Interviewer: The target is a bacterial GyrI-like small molecule binding domain protein: METIVIKLNPELLENPDLDLRYTVPDRIEELSDKKIMDNGYDYLEGQNNPIGIWMKTESAEQNYQFIIDMLKKEMFLENDLSKSAEIYISKSDCDELENCKKVYPL

The starting binder is a nanobody, numbered sequentially along its chain: QLQLVESGGGLVQAGGSMRLSCAASGSISNKLMGWHRQAPGKQRELVAAIIGGDTDYDDSVKGRFTISRDNTKNTVYLQMNSLKVEDTAVYYCARITYRYGLKVYWGQGTQVTVSS

The predicted pose of the binder on its target:
């Protein structure tokens, strides 16, 4: 399984809400028909405790655009996440974001 | 895996103070860390947690205990003041993550005994 990480920084959100760590991966899993599955969350380096939402999939390179397209089409708890989210991918389990490939924004 | 080693426990009189230390084998700067305790015959319970500059405490210890960290030493502390006999327990350092559902990585524990 390959990795997609969605980084959310509370400072950049219109409506900071910790429930995003559940609603975002749940919606992605639903819309992708479980091709992209929830793999939990954890905190990342930075001010105001940014979070990483880890997703697992068979091919991160083939699936991360689906997430970008979805974020541009839907609001999540009153947030337009296409404006503030960062997306990273790896062919392996990506524990350190610095070792992962940033694919959004470019 | 992050290894956690607690120290600083021992015997203390009620009303006294004690500081526990937890040395981590790697960086803790962005990790949710905590202290838990287990009194005889009771379940292990969260006492305090820290992530970045944010802390949270069990109601039974608020105002008496302070969790802190030194990221340059990869160490988490629990300062315990105004100790009570009911604080007697084995105290465990914890690394808490939600990456794989709820997962807690424990240290070996250190005994704190509060005598009257």
């Amino acid at each position: 399984m390959e990795t997609i990480v969605i980084k959310l920084n509370p400072e950049l959100l219109e409506n900071p809400d910790l429930d995003l760590r559940y609603t975002v991966p749940d919606r992605i899993e639903e819309l992708s028909d479980k091709k992209i599955m929830d793999n939990g969350y954890d905190y990342l380096e930075g001010q105001n405790n940014p979070i990483g939402i880890w997703m697992k999939t068979e091919s991160a390179e083939q699936n991360y655009q689906f997430i970008i397209d979805m974020l541009k089409k839907e609001m999540f708890l009153e947030n337009d996440l296409s404006k503030s989210a960062e997306i990273y991918i790896s062919k392996s389990d990506c524990d350190e974001l610095e070792n992962c490939k940033k694919v959004y924004p470019l | 895996q992050l290894q956690l080693v607690e120290s600083g426990g021992g015997l203390v009189q009620a009303g006294g103070s004690m500081r526990l230390s937890c040395a981590a084998s790697g960086s803790i700067s962005n990790k949710l860390m905590g202290w838990h305790r287990q009194a005889p015959g009771k379940q292990r319970e969260l006492v305090a947690a820290i992530i970045g500059g944010d802390t949270d405490y069990d109601d039974s210890v608020k105002g008496r205990f302070t969790i802190s960290r030194d990221n340059t030493k990869n160490t988490v502390y629990l300062q315990m003041n105004s100790l009570k006999v009911e604080d007697t327990a084995v105290y465990y350092c914890a690394r808490i993550t939600y990456r794989y559902g709820l997962k807690v990585y424990w240290g070996q524990g250190t005994q704190v005994t509060v005598s009257s």

Designer: Every structure and binding effect discussed here is a computed prediction, not a measurement.

Interviewer: Suppose we change the binder's R to L at position 99. What happens to binding?

Designer: Predicted binding stays put. In CDR3, R99 forms salt bridges with the target's D93 and D95 and rests against Y41, D42 and W54. Leucine loses the salt bridges but keeps the backbone hydrogen bond to Y41 and lies against W54 and D95. Hydrophobic contact may make up for the lost charge. The starting design remains the running best.

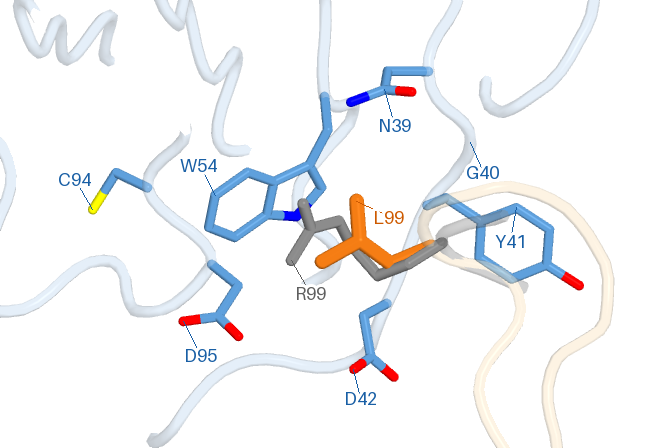
R to L at position 99, with the old side chain gray, the new one orange and target residues, including Y41, W54 and D95, blue. Dashes in these pictures mark polar contacts in a single prediction; a bond that most other predictions lack is treated as absent in the text.

Interviewer: Does N to I at position 30 improve binding?

Designer: No, it makes predicted binding far worse. N30, in CDR1, hydrogen-bonds to the backbone of the target's Y43 and touches L44 and E45. Isoleucine's side chain cannot make that bond, and its branching near the backbone may strain the loop. The variant has no reliable pose, so this is inference.

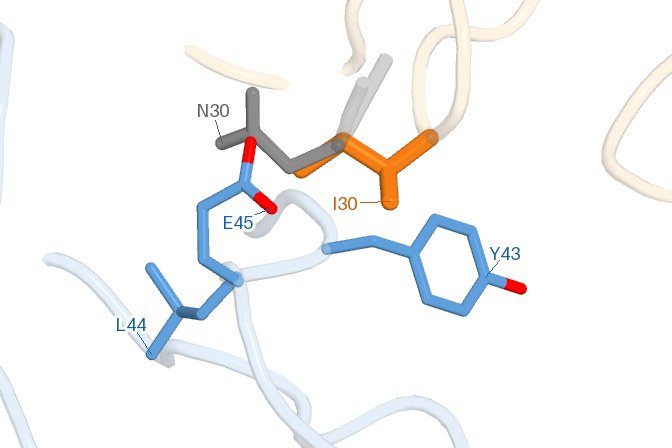
N to I at position 30, with target residues Y43, L44 and E45.

Interviewer: True or false: Y to F at position 98, together with R to F at position 99, would favor binding.

Designer: False; the pair is predicted to disfavor binding strongly. Both original residues bond to the target's Y41, backbone to backbone. The mutations remove a hydroxyl and replace a flexible, charged side chain with a rigid ring. The binder can no longer be placed with confidence, and this variant alone cannot divide the blame.

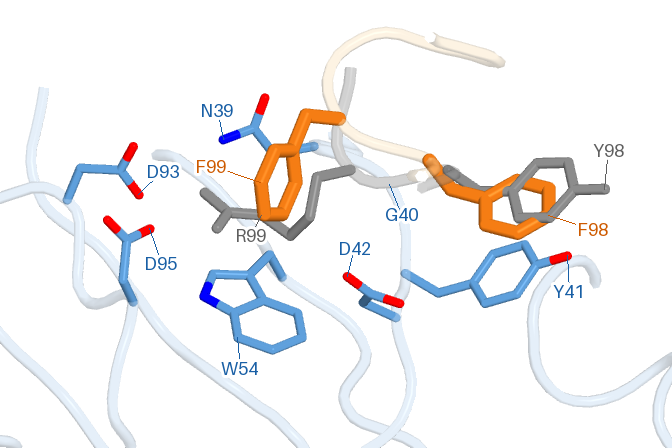
Y to F at position 98 and R to F at position 99, laid onto the earlier pose beside target residues Y41, W54 and D95.

Interviewer: With S to N at position 29 and Y to H at position 100, would the binder hold on more firmly?

Designer: No, less firmly, by prediction. The binder's S29 hydrogen-bonds to the target's E45, and its Y100 to the target's D93. Both replacements can form hydrogen bonds, but their different reach may not suit those partners. With the pose uncertain, either could be responsible.

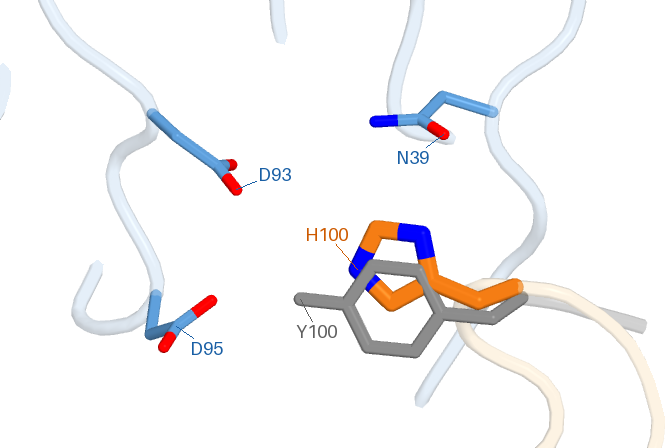
Y to H at position 100, with target residues N39, D93 and D95.

Interviewer: Is R to N at position 99 worth pursuing?

Designer: No, it is predicted to bind far worse, with no dependable pose. Asparagine gives up arginine's charge, but so does the tolerated leucine. The likelier problem is that a short polar side chain cannot fit against the target's W54 as those two do.

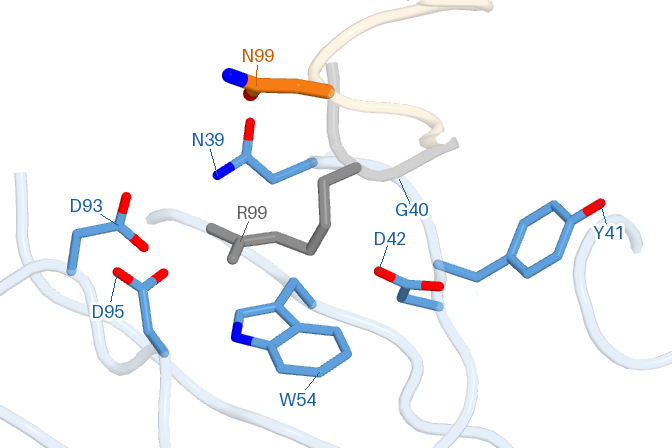
R to N at position 99, laid onto the earlier pose beside target residues Y41, W54, D93 and D95.

Interviewer: Would you keep or drop a variant with Y to R at position 98 and R to S at position 99?

Designer: Drop it; predicted binding suffers badly. The ring that lies against the target's Y41 is gone, as is the long side chain that reaches W54, D93 and D95. Either loss could undermine CDR3, and there is no trustworthy pose to distinguish them.

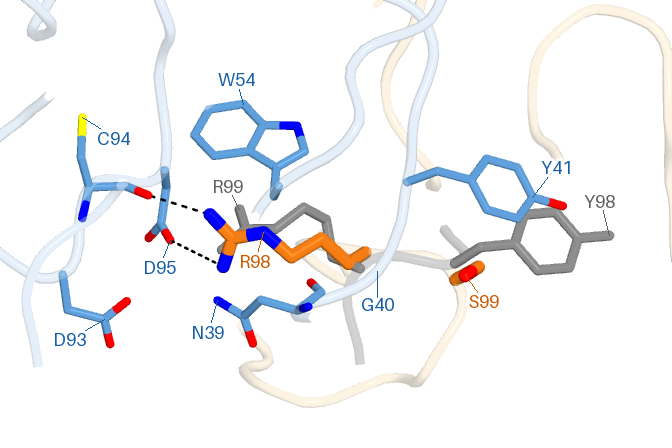
Y to R at position 98 and R to S at position 99, with target residues Y41, W54, D93 and D95.

Interviewer: What happens if we combine S to R at position 29 with N to Y at position 30?

Designer: Predicted binding decreases. S29 and N30 hydrogen-bond to the target's E45 and the backbone of its Y43, respectively. Arginine could in principle pair with E45, but both new side chains are much larger and may crowd this edge of the site. The pose is too uncertain to confirm that.

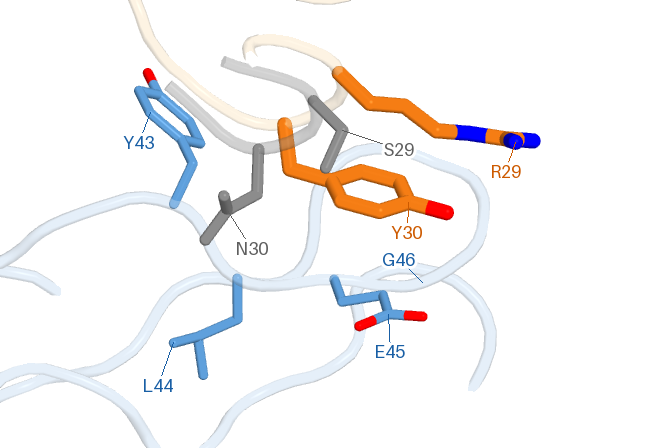
S to R at position 29 and N to Y at position 30, with target residues Y43, L44, E45 and G46.

Interviewer: Does Y to R at position 98 improve binding on its own?

Designer: No, computed binding falls sharply, and the pose is again uncertain. So this mutation is damaging even with R99 intact. Although the site is acidic, position 98 faces the target's Y41, where an aromatic ring probably fits better than a flexible, charged chain.

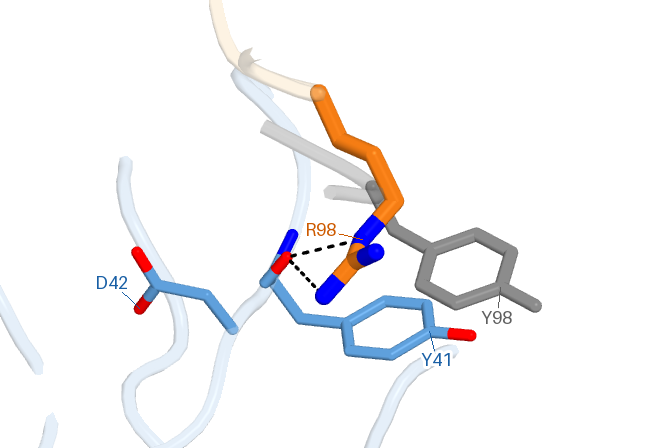
Y to R at position 98, with target residues Y41 and D42.

Interviewer: True or false: Y to L at position 98 would favor binding.

Designer: False; modelled binding is far worse, with no convincing placement. Leucine is hydrophobic but lacks tyrosine's broad, flat face. I infer that the contact with the target's Y41 depends on shape as well as on nonpolar character.

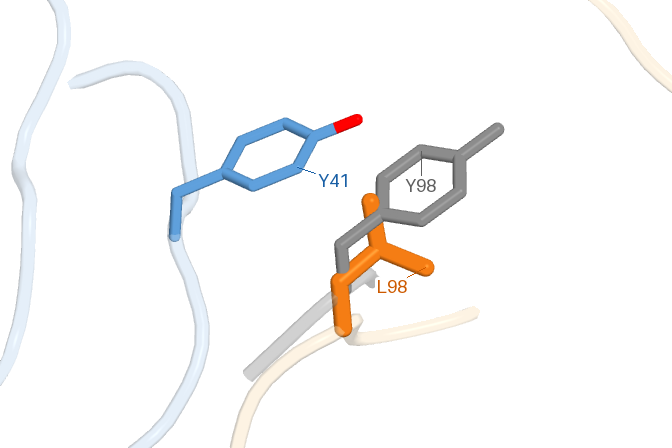
Y to L at position 98, with target residue Y41.

Interviewer: With R to L at position 99 and Y to G at position 100, would the binder hold on more firmly?

Designer: Yes, more firmly, according to the prediction. L99 again lies against the target's W54 and D95 and keeps its backbone bond to Y41. G100 gives up tyrosine's hydrogen bond to the target's D93 but gains a backbone-to-backbone bond with N39, extending the pairing along that target strand. Since leucine alone is about neutral, glycine appears to make the difference, at least beside L99, perhaps by letting the loop settle closer. This variant becomes the running best.

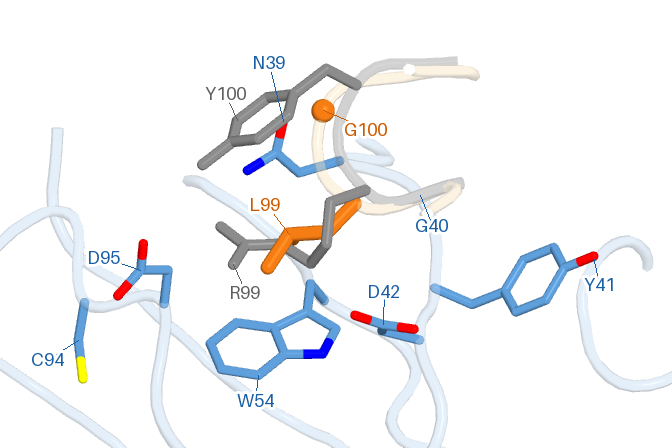
R to L at position 99 and Y to G at position 100, with target residues N39, Y41, W54 and D95.

Interviewer: On that background, is N to V at position 30 worth pursuing?

Designer: No, it is expected to bind far worse, and its placement is unreliable. In the running best, N30 simply rests against the target's E45, so a lost hydrogen bond would not explain the drop. Valine, like isoleucine, branches right next to the backbone, which suggests that CDR1 struggles to accommodate that shape.

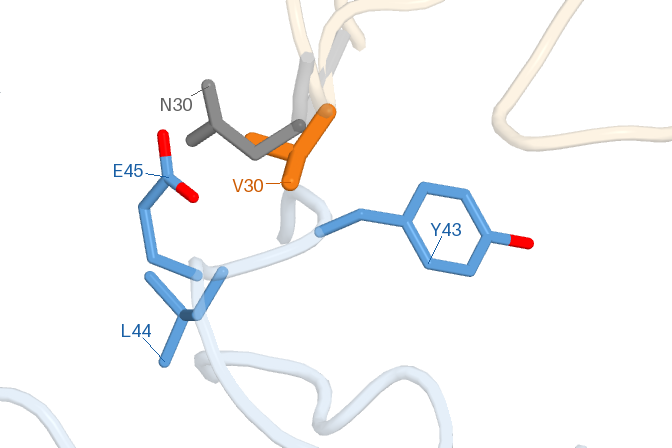
N to V at position 30, with target residues Y43, L44 and E45.

Interviewer: Would you keep or drop I to L at position 51 together with G to K at position 100?

Designer: Keep it; predicted binding improves. K100 retains the backbone bond to the target's N39 and adds salt bridges with D93 and D95, the acidic pair that R99 engages in the starting design. So that backbone bond does not require glycine. In CDR2, L51 keeps the contact with the target's Y43 and also reaches N49, while the binder's L32 loses touch with Y43. The salt bridges are a plausible source of the gain, but either mutation may contribute. Both join the running best.

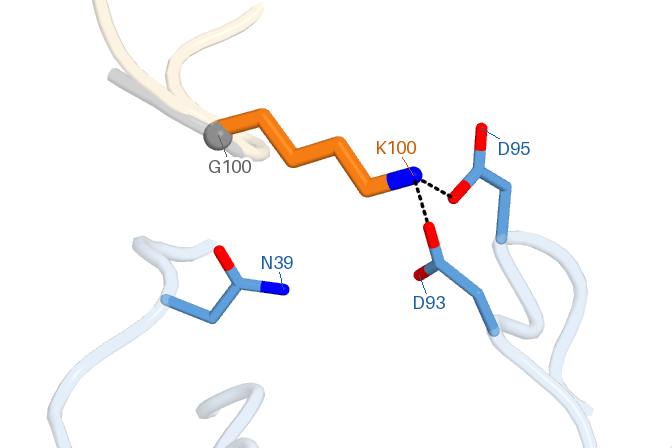
G to K at position 100, with target residues N39, D93 and D95.

Interviewer: Suppose we introduce G to L at position 52 and K to N at position 100. What happens?

Designer: Computed binding decreases steeply. G52, in CDR2, only grazes the target's N49, and there may be no room for leucine. Asparagine cannot replace lysine's salt bridges with the target's D93 and D95. No clear pose emerges, so crowding, lost charge or both could be at work.

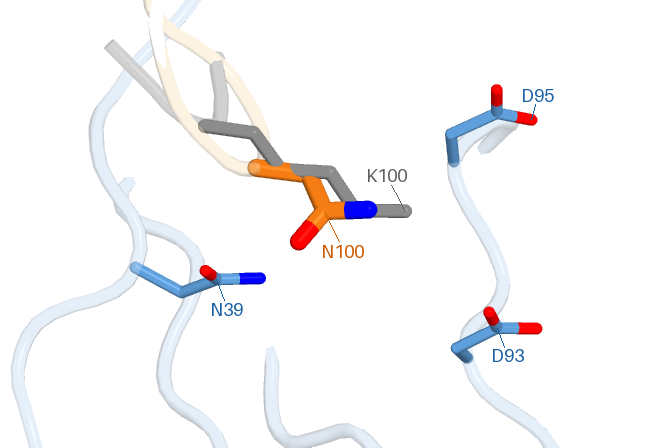
K to N at position 100, with target residues N39, D93 and D95.

Interviewer: Does N to G at position 30 improve binding?

Designer: Yes, predicted binding improves, and this becomes the running best. Before the mutation, N30 hydrogen-bonds to the backbone of the target's L44 and G46 and sits against L44 and E45. Glycine merely brushes Y43, L44 and E45, while the binder's S29 gains a contact with E45. Those contacts do not readily explain a gain. Glycine may allow a more relaxed loop conformation, which would also fit the poor results with isoleucine and valine.

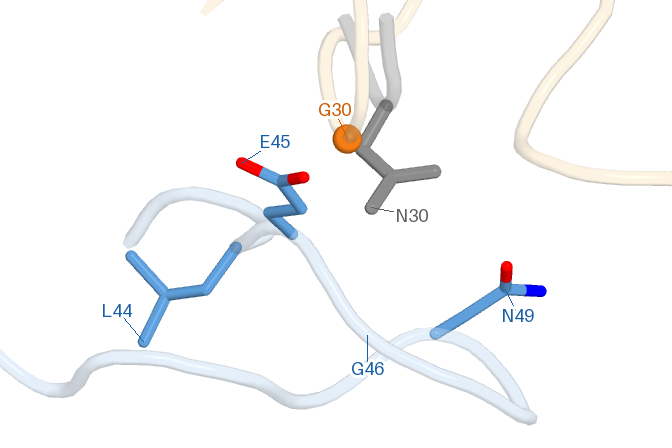
N to G at position 30, with target residues L44, E45, G46 and N49.

Interviewer: True or false: Y to F at position 98 with K to N at position 100 would favor binding.

Designer: False; the pair is predicted to disfavor it. F98 keeps both the backbone bond and the packing against the target's Y41. N100 keeps the backbone bond to the target's N39 but loses the salt bridges with D93 and D95. That makes the missing charge the likelier cause, though the two mutations come together.

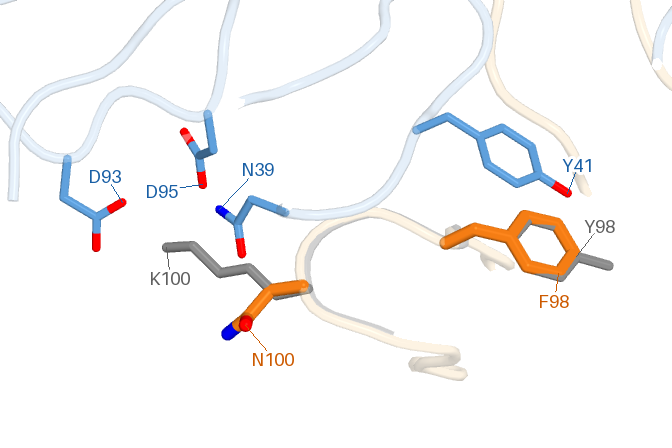
Y to F at position 98 and K to N at position 100, with target residues N39, Y41, D93 and D95.

Interviewer: Would the binder grip more firmly with G to N at position 30 and K to L at position 100?

Designer: No, far less firmly, as modelled. The first mutation undoes the favorable glycine. The second removes the positive charge that pairs with the target's D93 and D95 and puts a nonpolar group in its place. Both probably cost something, but the pose is doubtful and their shares are unknown.

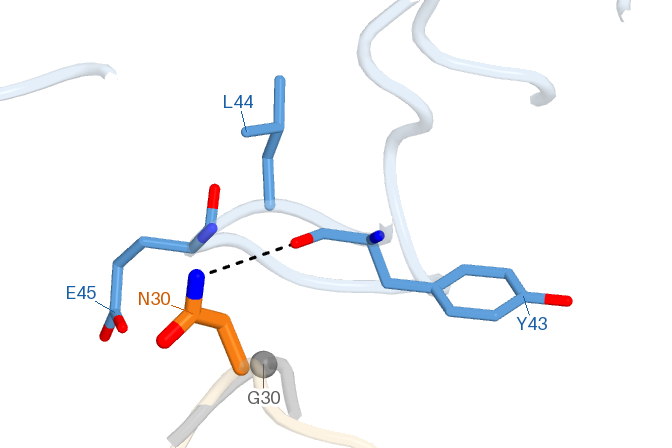
G to N at position 30, with target residues Y43, L44 and E45.

Interviewer: Is Y to F at position 98 worth pursuing by itself?

Designer: Not for binding; the prediction is about unchanged, and the running best keeps tyrosine. Phenylalanine preserves the backbone bond and the contact with the target's Y41, so the hydroxyl seems dispensable. This points to the loss of K100 as the trouble when F98 is paired with N100. It also casts suspicion on F99 in the double phenylalanine variant, although that has a different background.

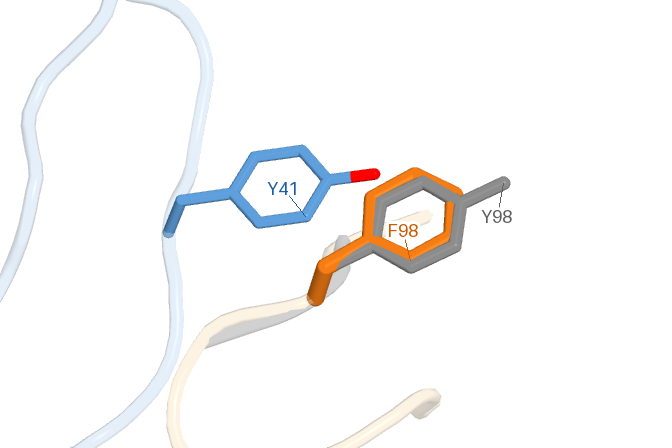
Y to F at position 98, with target residue Y41.

Interviewer: Which design is best overall?

Designer: The one with N to G at position 30, I to L at position 51, R to L at position 99 and Y to K at position 100. It is predicted to bind far better than the start, with a confidently modelled interface: QLQLVESGGGLVQAGGSMRLSCAASGSISGKLMGWHRQAPGKQRELVAAILGGDTDYDDSVKGRFTISRDNTKNTVYLQMNSLKVEDTAVYYCARITYLKGLKVYWGQGTQVTVSS

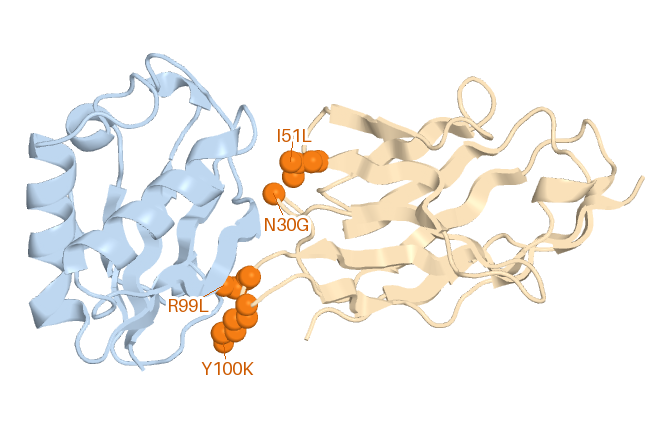
The whole final complex, with the target pale blue, the binder pale orange and the side chains that differ from the start as orange spheres.

Interviewer: What does this target want from a binder?

Designer: The predictions favor a CDR3 whose backbone, at positions 98 to 100, pairs with the target strand at Y41 and N39. Position 98 suits an aromatic ring against the target's Y41, position 99 a leucine against W54, and position 100 a lysine reaching D93 and D95. Arginine serves about as well as leucine at 99 in the starting design.

Around that core, the binder's R95 and T97 engage the target's D42, and its D54 hydrogen-bonds to the target's N49, though no variant tests those positions. In the final model, the binder's L32 and L51 rest on the target's Y43, and its S29 on E45. Glycine is favored at position 30, possibly for loop shape.

The predictions argue against isoleucine or valine at 30, leucine or arginine at 98, a short polar side chain at 99, and giving up the positive charge at 100.